# A helical minibinder against a DUF4402 domain-containing protein

The target, a DUF4402 domain-containing protein from an Alphaproteobacteria bacterium: MNISMKTVLLGSTTLLAIGAVGHHANAATDGVPIQAIILDPVDITQTRSLNFGSLTESGAGGTATVDNADGISVGGGVTSIGGTIQSGGFTVKGSTGRQIDITTPASVALTDGAAHTMAVNTFRLTAPAGGGGANDTGTAASGASIAASLTASTVAGFRLGGVLNVGAGQVAGTYTGSVTVTANYN

The starting binder, 66 residues long: QTFEEQFKGSGVTDREALYKQMMEAFDQQEQVKLKENAGDPEKVAAIRKKYKEARETVEKEYKALQ

A model of the two together, with the target as the first chain:
Amino acid sequence: MNISMKTVLLGSTTLLAIGAVGHHANAATDGVPIQAIILDPVDITQTRSLNFGSLTESGAGGTATVDNADGISVGGGVTSIGGTIQSGGFTVKGSTGRQIDITTPASVALTDGAAHTMAVNTFRLTAPAGGGGANDTGTAASGASIAASLTASTVAGFRLGGVLNVGAGQVAGTYTGSVTVTANYN
Amino acid sequence: QTFEEQFKGSGVTDREALYKQMMEAFDQQEQVKLKENAGDPEKVAAIRKKYKEARETVEKEYKALQ
């Protein structure tokens, strides 16, 4: 890797030492630049929960998908019957002008607290419109990953969608969980 | 719905992976509920009991498959 790459904060400056006429060797000196850069901590604040609303299941299982425009689509034996349906949302705070990487896990489980779970996977991360970020959709086996520029010290309007996997014969109840969204400078 | 019935519908690659995922979900949500109800000892006790019973149920059903 070339020293001029992103891992080098500041290059070293070397002063050439020139001996006097008659070549009386003098001590060579060089100035070594010193730098430190302090960045604001990256912080994520939830502004909206990801909510799949109220669903019924026929005994065959299936899916419910919430998109980043708060729409729902269902597959297999799952039917949407209303309730609160919305994408998740968050803000990211950090040092203006820096780029951050934002990731989700591949999957999280929701539970009714009575020995039952359902998985949410295939997360979709959506950057705010005009906010200088990318969008990505994960898979059942891999989380979503996007990069975004902090065009201000706080950037709002990130959205989180995903797929709820409803088992055949899923026990009726209220299922809750939490997804860890991670942001780091890159 | 038993642990095995949930496994068949889960899309998880093996039973141990599902077991760990369920235990993580119980731990995560118990902590959320305890935090929400801090300062109410009766609700705290009920929450701890609920999640203890959920873990015991899944553990028993998982161990029966070993």

The target site combines strand residues, including Ala109, Thr111 and Thr117, with loops around Asp112–His116, Gly167–Val171 and Tyr175–Thr180. Residues numbered above 100 are the target's; the rest belong to the three-helix binder. Every structure and binding change here is computed, and none is confirmed by measurement. Each step mutates the baseline, the best design so far.

## Helices 2 and 3 against the Ala109–Thr117 stretch

Would the binder bind better or worse after p.Lys33Arg/p.Val58Met? Much worse, the prediction says. In the baseline, Lys33 grazes target Thr176 and Val58 rests against Ala115. The variant cannot be placed reliably on the target, so its contacts are unknown. Methionine may be too long for that spot, but either mutation could be responsible.

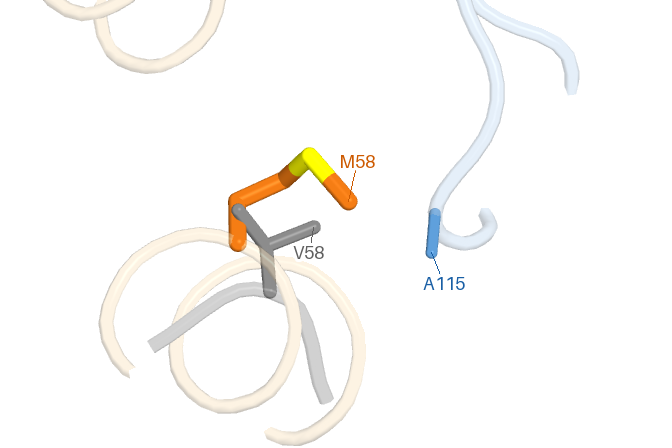
The p.Val58Met mutation beside target Ala115, with the old side chain gray, the new one orange and target residues blue. Dashes in these pictures mark polar contacts in a single prediction; the text counts only contacts that most of the models share.

If the binder carried p.Gln6Asp/p.Ala25Asp/p.Phe26Thr, would its binding get stronger? No, it is predicted to weaken sharply, with no dependable bound structure. Gln6 hydrogen-bonds to the backbone of target Ala115 and Thr117, Ala25 sits against Ala109 and Thr111, and Phe26 covers Thr111 and Ala115. Adding charges to close contacts while removing a ring plausibly costs both bonding and packing.

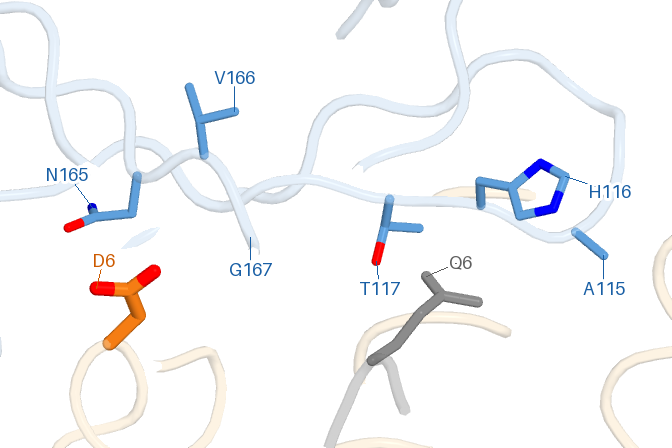
The p.Gln6Asp mutation, overlaid on the baseline pose, near target Ala115, His116 and Thr117.

May I ask whether p.Ala25Ser/p.Gln29Asn/p.Ala54Ser reduces the binder's hold? Yes, the modelled hold is greatly reduced, and the docking becomes uncertain. Gln29 reaches target Thr176 with a hydrogen bond, which the shorter asparagine might miss. The serines add hydroxyls where Ala25 meets Ala109 and Thr111 and where Ala54 meets Ala114 and Ala115. These effects cannot be separated here.

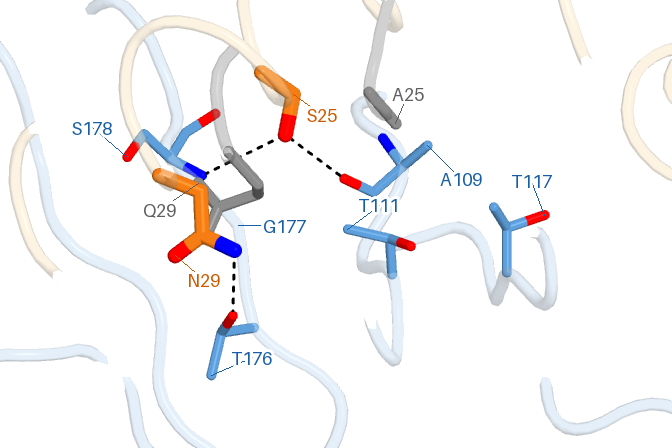
The p.Gln29Asn and p.Ala25Ser mutations near target Ala109, Thr111 and Thr176.

Can you tell me if p.Phe26Ile/p.Lys50Gln/p.Thr57Pro compromises binding? It does, severely, in a prediction that settles on no convincing arrangement. The mutations replace the Phe26 ring, the lysine that bonds to the backbone of target Asp112, and a threonine touching Ala115. Proline lacks the backbone NH a helix needs, making it one reasonable suspect.

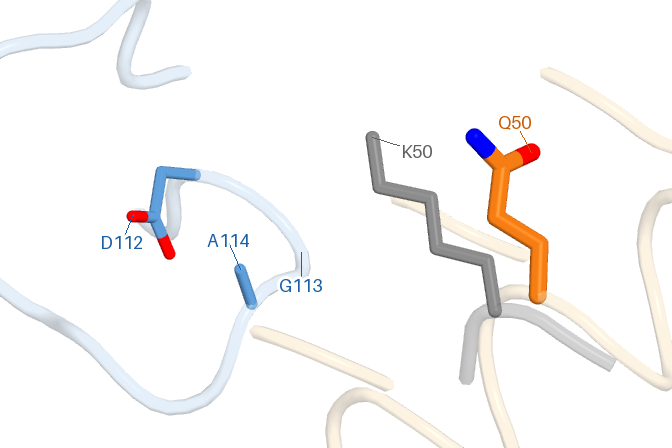
The p.Lys50Gln mutation, overlaid on the baseline pose, near target Asp112 and Gly113.

## Helix 2 and its neighbours

Does the binder bind better with p.Gln21Leu? Yes, it is predicted to, and this becomes the baseline. Gln21 hydrogen-bonds to target Ser107 and touches Ala109, whereas leucine simply lies against Ser107. Elsewhere, Gln6 gains a bond to Thr117, Phe26 reaches that same residue, and the Ser10 backbone bonds to Asn165. Lys50 loses its Asp112 bond, and Gln29 its packing against Thr176 and Gly177. Trading an exposed polar contact for a nonpolar one may let the whole binder seat better.

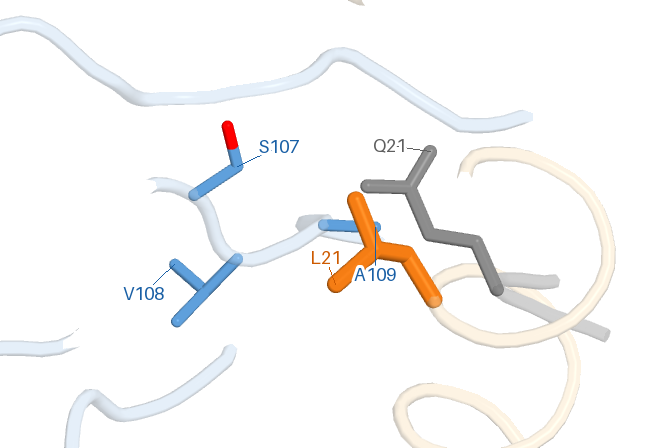
The p.Gln21Leu mutation beside target Ser107, Val108 and Ala109.

What is your verdict on p.Gln6Arg/p.Phe26Met: tighter, looser or the same? Far looser, by computation, with no trustworthy complex. Gln6 bonds to target Ala115 and Thr117, while Phe26 spans both and Thr111. Arginine may be too long to reproduce the amide's bonds, and flexible methionine may substitute poorly for a flat ring.

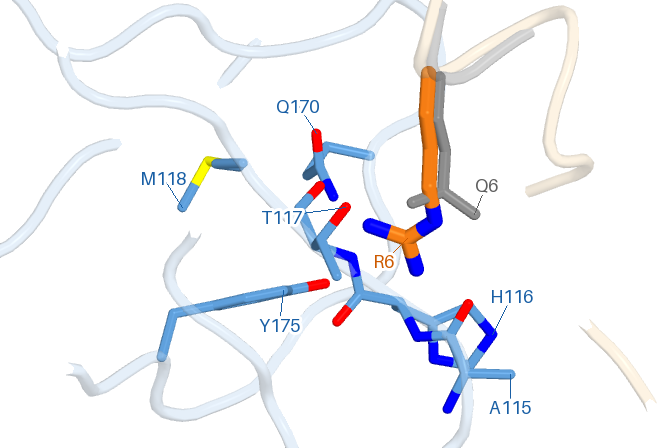
The p.Gln6Arg mutation, overlaid on the baseline pose, near target Ala115, His116 and Thr117.

Would binding be better or worse after p.Leu21Ala? Much worse, apparently: the model no longer finds a reliable fit. This lone mutation trims the side chain lying against target Ser107. Since both glutamine and leucine support a modelled complex, the position probably needs more reach than a methyl group offers.

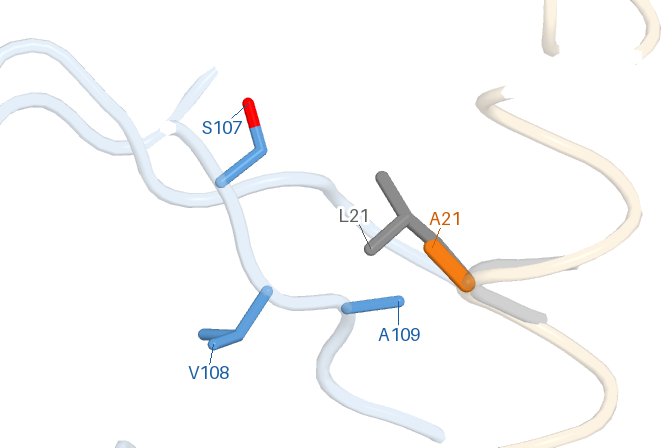
The p.Leu21Ala mutation, overlaid on the baseline pose, beside target Ser107 and Ala109.

If the binder carried p.Ala25Leu/p.Phe26Tyr/p.Lys50Tyr, would binding strengthen? No, it is expected to weaken drastically, leaving the binder's position unresolved. Ala25 and Phe26 already meet target Thr111, and Lys50 lies against Gly113. Every replacement adds bulk, so crowding is a plausible cause, though no single position can be blamed.

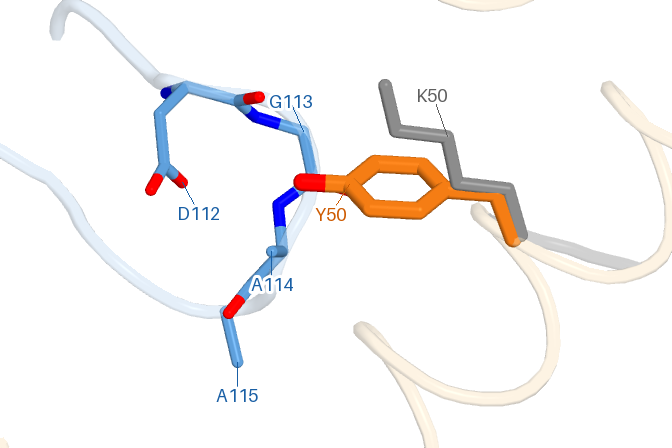
The p.Lys50Tyr mutation, overlaid on the baseline pose, near target Asp112, Gly113 and Ala114.

Might I ask if p.Gln29Glu/p.Val58Ala loosens the hold? Yes, the predicted hold is reduced, though less drastically. Glu29 keeps the hydrogen bond to target Thr176 and packs against it and Gly177, but loses the bonds Gln29 makes to the backbone of Thr111 and Gly113. That fits the chemistry, since a carboxylate cannot donate to backbone carbonyls as an amide can. Ala58 also only brushes Ala115, where valine sits snugly, so both mutations may contribute.

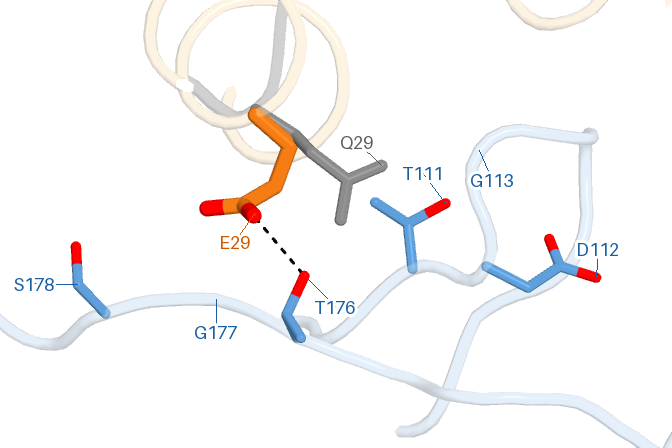
The p.Gln29Glu mutation near target Thr111, Gly113 and Thr176.

## Helix 1 and the flanking loops

Can you say whether p.Gly11Ala/p.Phe26Tyr compromises binding? Yes, predicted binding suffers badly, and no clear pose emerges. Gly11, in a loop, skims target Asn121, Ala140 and Asn165. Alanine could restrict that turn, or tyrosine's hydroxyl could fit poorly where Phe26 meets Thr111, Ala115 and Thr117.

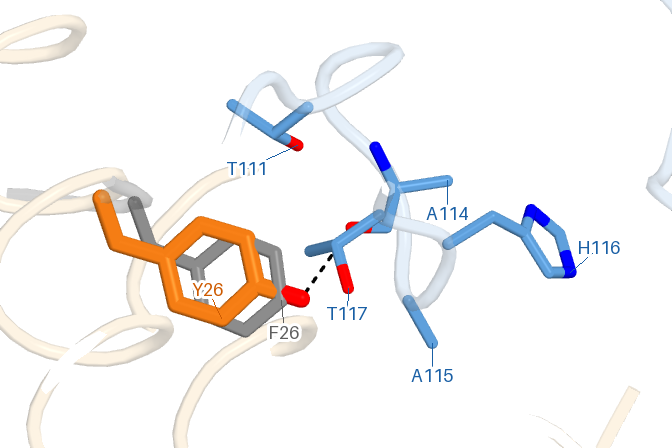
The p.Phe26Tyr mutation near target Thr111, Ala115 and Thr117.

Does the binder bind better with p.Ser10Tyr/p.Lys50Leu? No, far worse in the model, which cannot place it with confidence. Ser10 bonds to target Asn165 through its backbone, and a large ring might obstruct so close an approach. Leucine also removes the charge and reach of Lys50 beside Gly113.

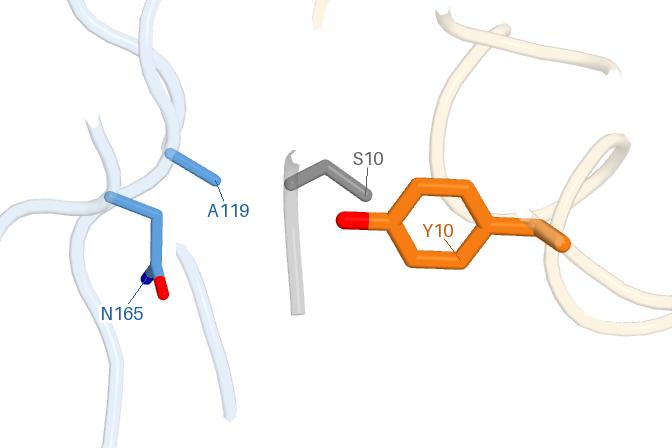
The p.Ser10Tyr mutation, overlaid on the baseline pose, near target Ala119 and Asn165.

Is binding tighter, looser or the same with p.Arg15Leu/p.Leu21Glu? Much looser, as computed, with no credible docking. Glutamate puts a charge where Leu21 meets target Ser107, which may be unfavorable. Arg15 has no persistent target contact, but its loss could matter to the binder's own fold.

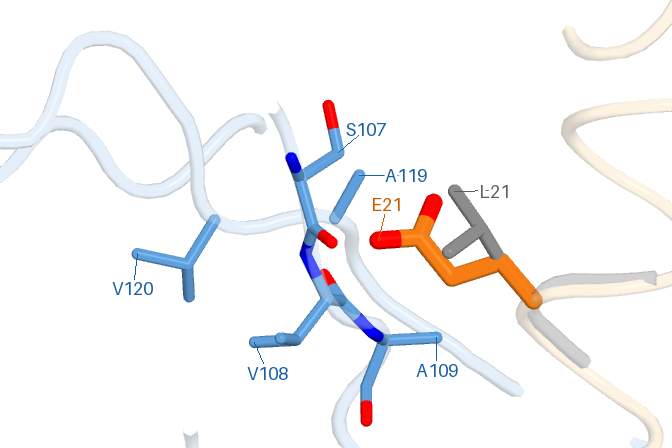
The p.Leu21Glu mutation, overlaid on the baseline pose, near target Ser107 and Ala109.

Would the binder fare better or worse after p.Gln1Glu/p.Gly11Ala/p.Lys50Arg? Much worse, by prediction, and its placement is again doubtful. Gln1 hydrogen-bonds to target Gln170, and glutamate gives up its side-chain donor. Lys50, beside Gly113, keeps its charge as arginine but grows bulkier. Both Gly11Ala variants do poorly, casting suspicion on that mutation without isolating it.

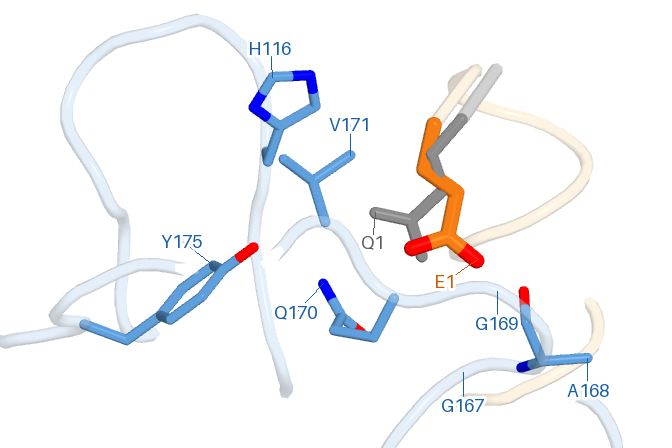
The p.Gln1Glu mutation, overlaid on the baseline pose, near target Gln170 and Val171.

## Around the rim of the site

If the binder carried p.Gly9Ser/p.Gln28Arg/p.Ala54Ser, would binding get stronger? Yes, it is predicted to strengthen, and all three join the baseline. Gln28 bonds to target Ser178; the longer Arg28 bonds to its side chain and backbone, and to Thr180. Ala54 only packs against Ala114 and Ala115, whereas Ser54 stays against Ala115 and bonds to its backbone and that of Gly113. Ser9 adds a light touch on Gly167, and the Ser10 backbone gains a bond to Asn121.

The new bonds probably explain the gain, though the credit cannot be divided. Ser54 also appears in the poorly ranked third step, which suggests that its companions there were the trouble.

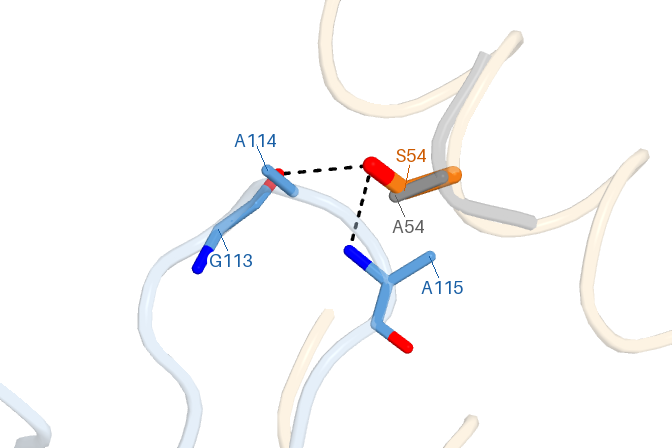
The p.Ala54Ser mutation beside target Gly113, Ala114 and Ala115.

May I ask whether p.Gln1Met/p.Val12Thr reduces the hold? Yes, the modelled hold is weaker. Met1 lies against target Gly167 and Gln170 but lacks glutamine's hydrogen bond to Gln170. Val12 brushes Ser107, Ala119 and Asn121, while Thr12 brushes only Ser107. The Ser10 bond to Asn165 also disappears, so this edge seems less well anchored.

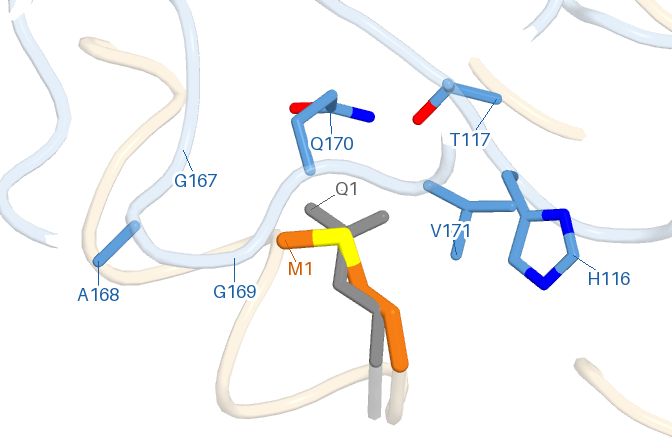
The p.Gln1Met mutation near target Gly167 and Gln170.

Can you tell me if p.Leu18Phe/p.Glu53Ala compromises binding? It doesn't; predicted binding strengthens, and both mutations are kept. Leu18 has no lasting target contact, while Phe18 just reaches Thr117 and Ala119. Position 53 makes no lasting contact as either residue. The contacts explain little here, though the ring may fill a gap and alanine may steady helix 3.

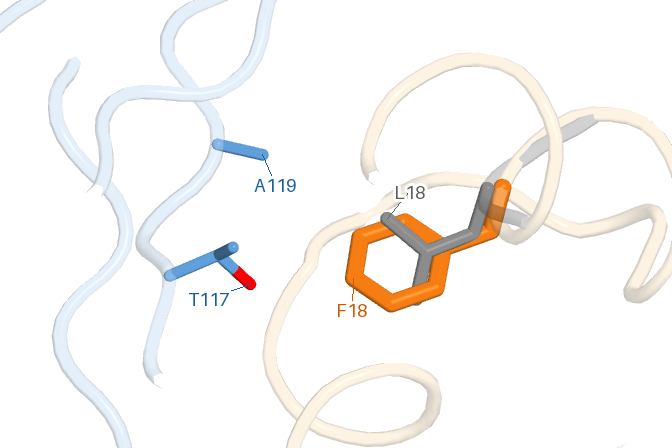
The p.Leu18Phe mutation near target Thr117 and Ala119.

## The interface as a whole

The best design carries p.Gly9Ser/p.Leu18Phe/p.Gln21Leu/p.Gln28Arg/p.Glu53Ala/p.Ala54Ser. It is predicted to bind far better than the start, through a confidently modelled interface.

Its sequence: QTFEEQFKSSGVTDREAFYKLMMEAFDRQEQVKLKENAGDPEKVAAIRKKYKASRETVEKEYKALQ

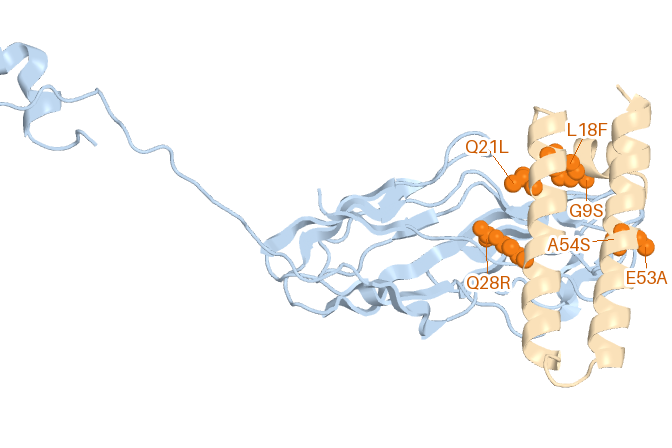
The final complex, with the target pale blue, the binder pale orange and side chains that differ from the start as orange spheres.

What does this target want? The predictions favor close packing over its small side chains: binder Leu21 on Ser107, Met22 on Thr117, a small Ala25 against Ala109 and Thr111, and the Phe26 ring across Thr111, Ala115 and Thr117. From helix 3, Lys50 and Tyr51 meet Gly113, while Thr57 and Val58 meet Ala115.

They also favor hydrogen-bond donors, especially toward exposed target backbone: glutamines at binder positions 1, 6 and 29, a small hydroxyl at 54, and a long arginine at 28 reaching Ser178 and Thr180. Keeping Ser10 and Gly11 small appears to suit the approach to Asn121 and Asn165.

The predictions disfavor alanine at 21 most directly, since that mutation is tested alone. From combined mutations, they also caution against replacing Phe26 or Lys50, putting acids at contact positions, adding bulk at 10 or 25, and placing proline in helix 3.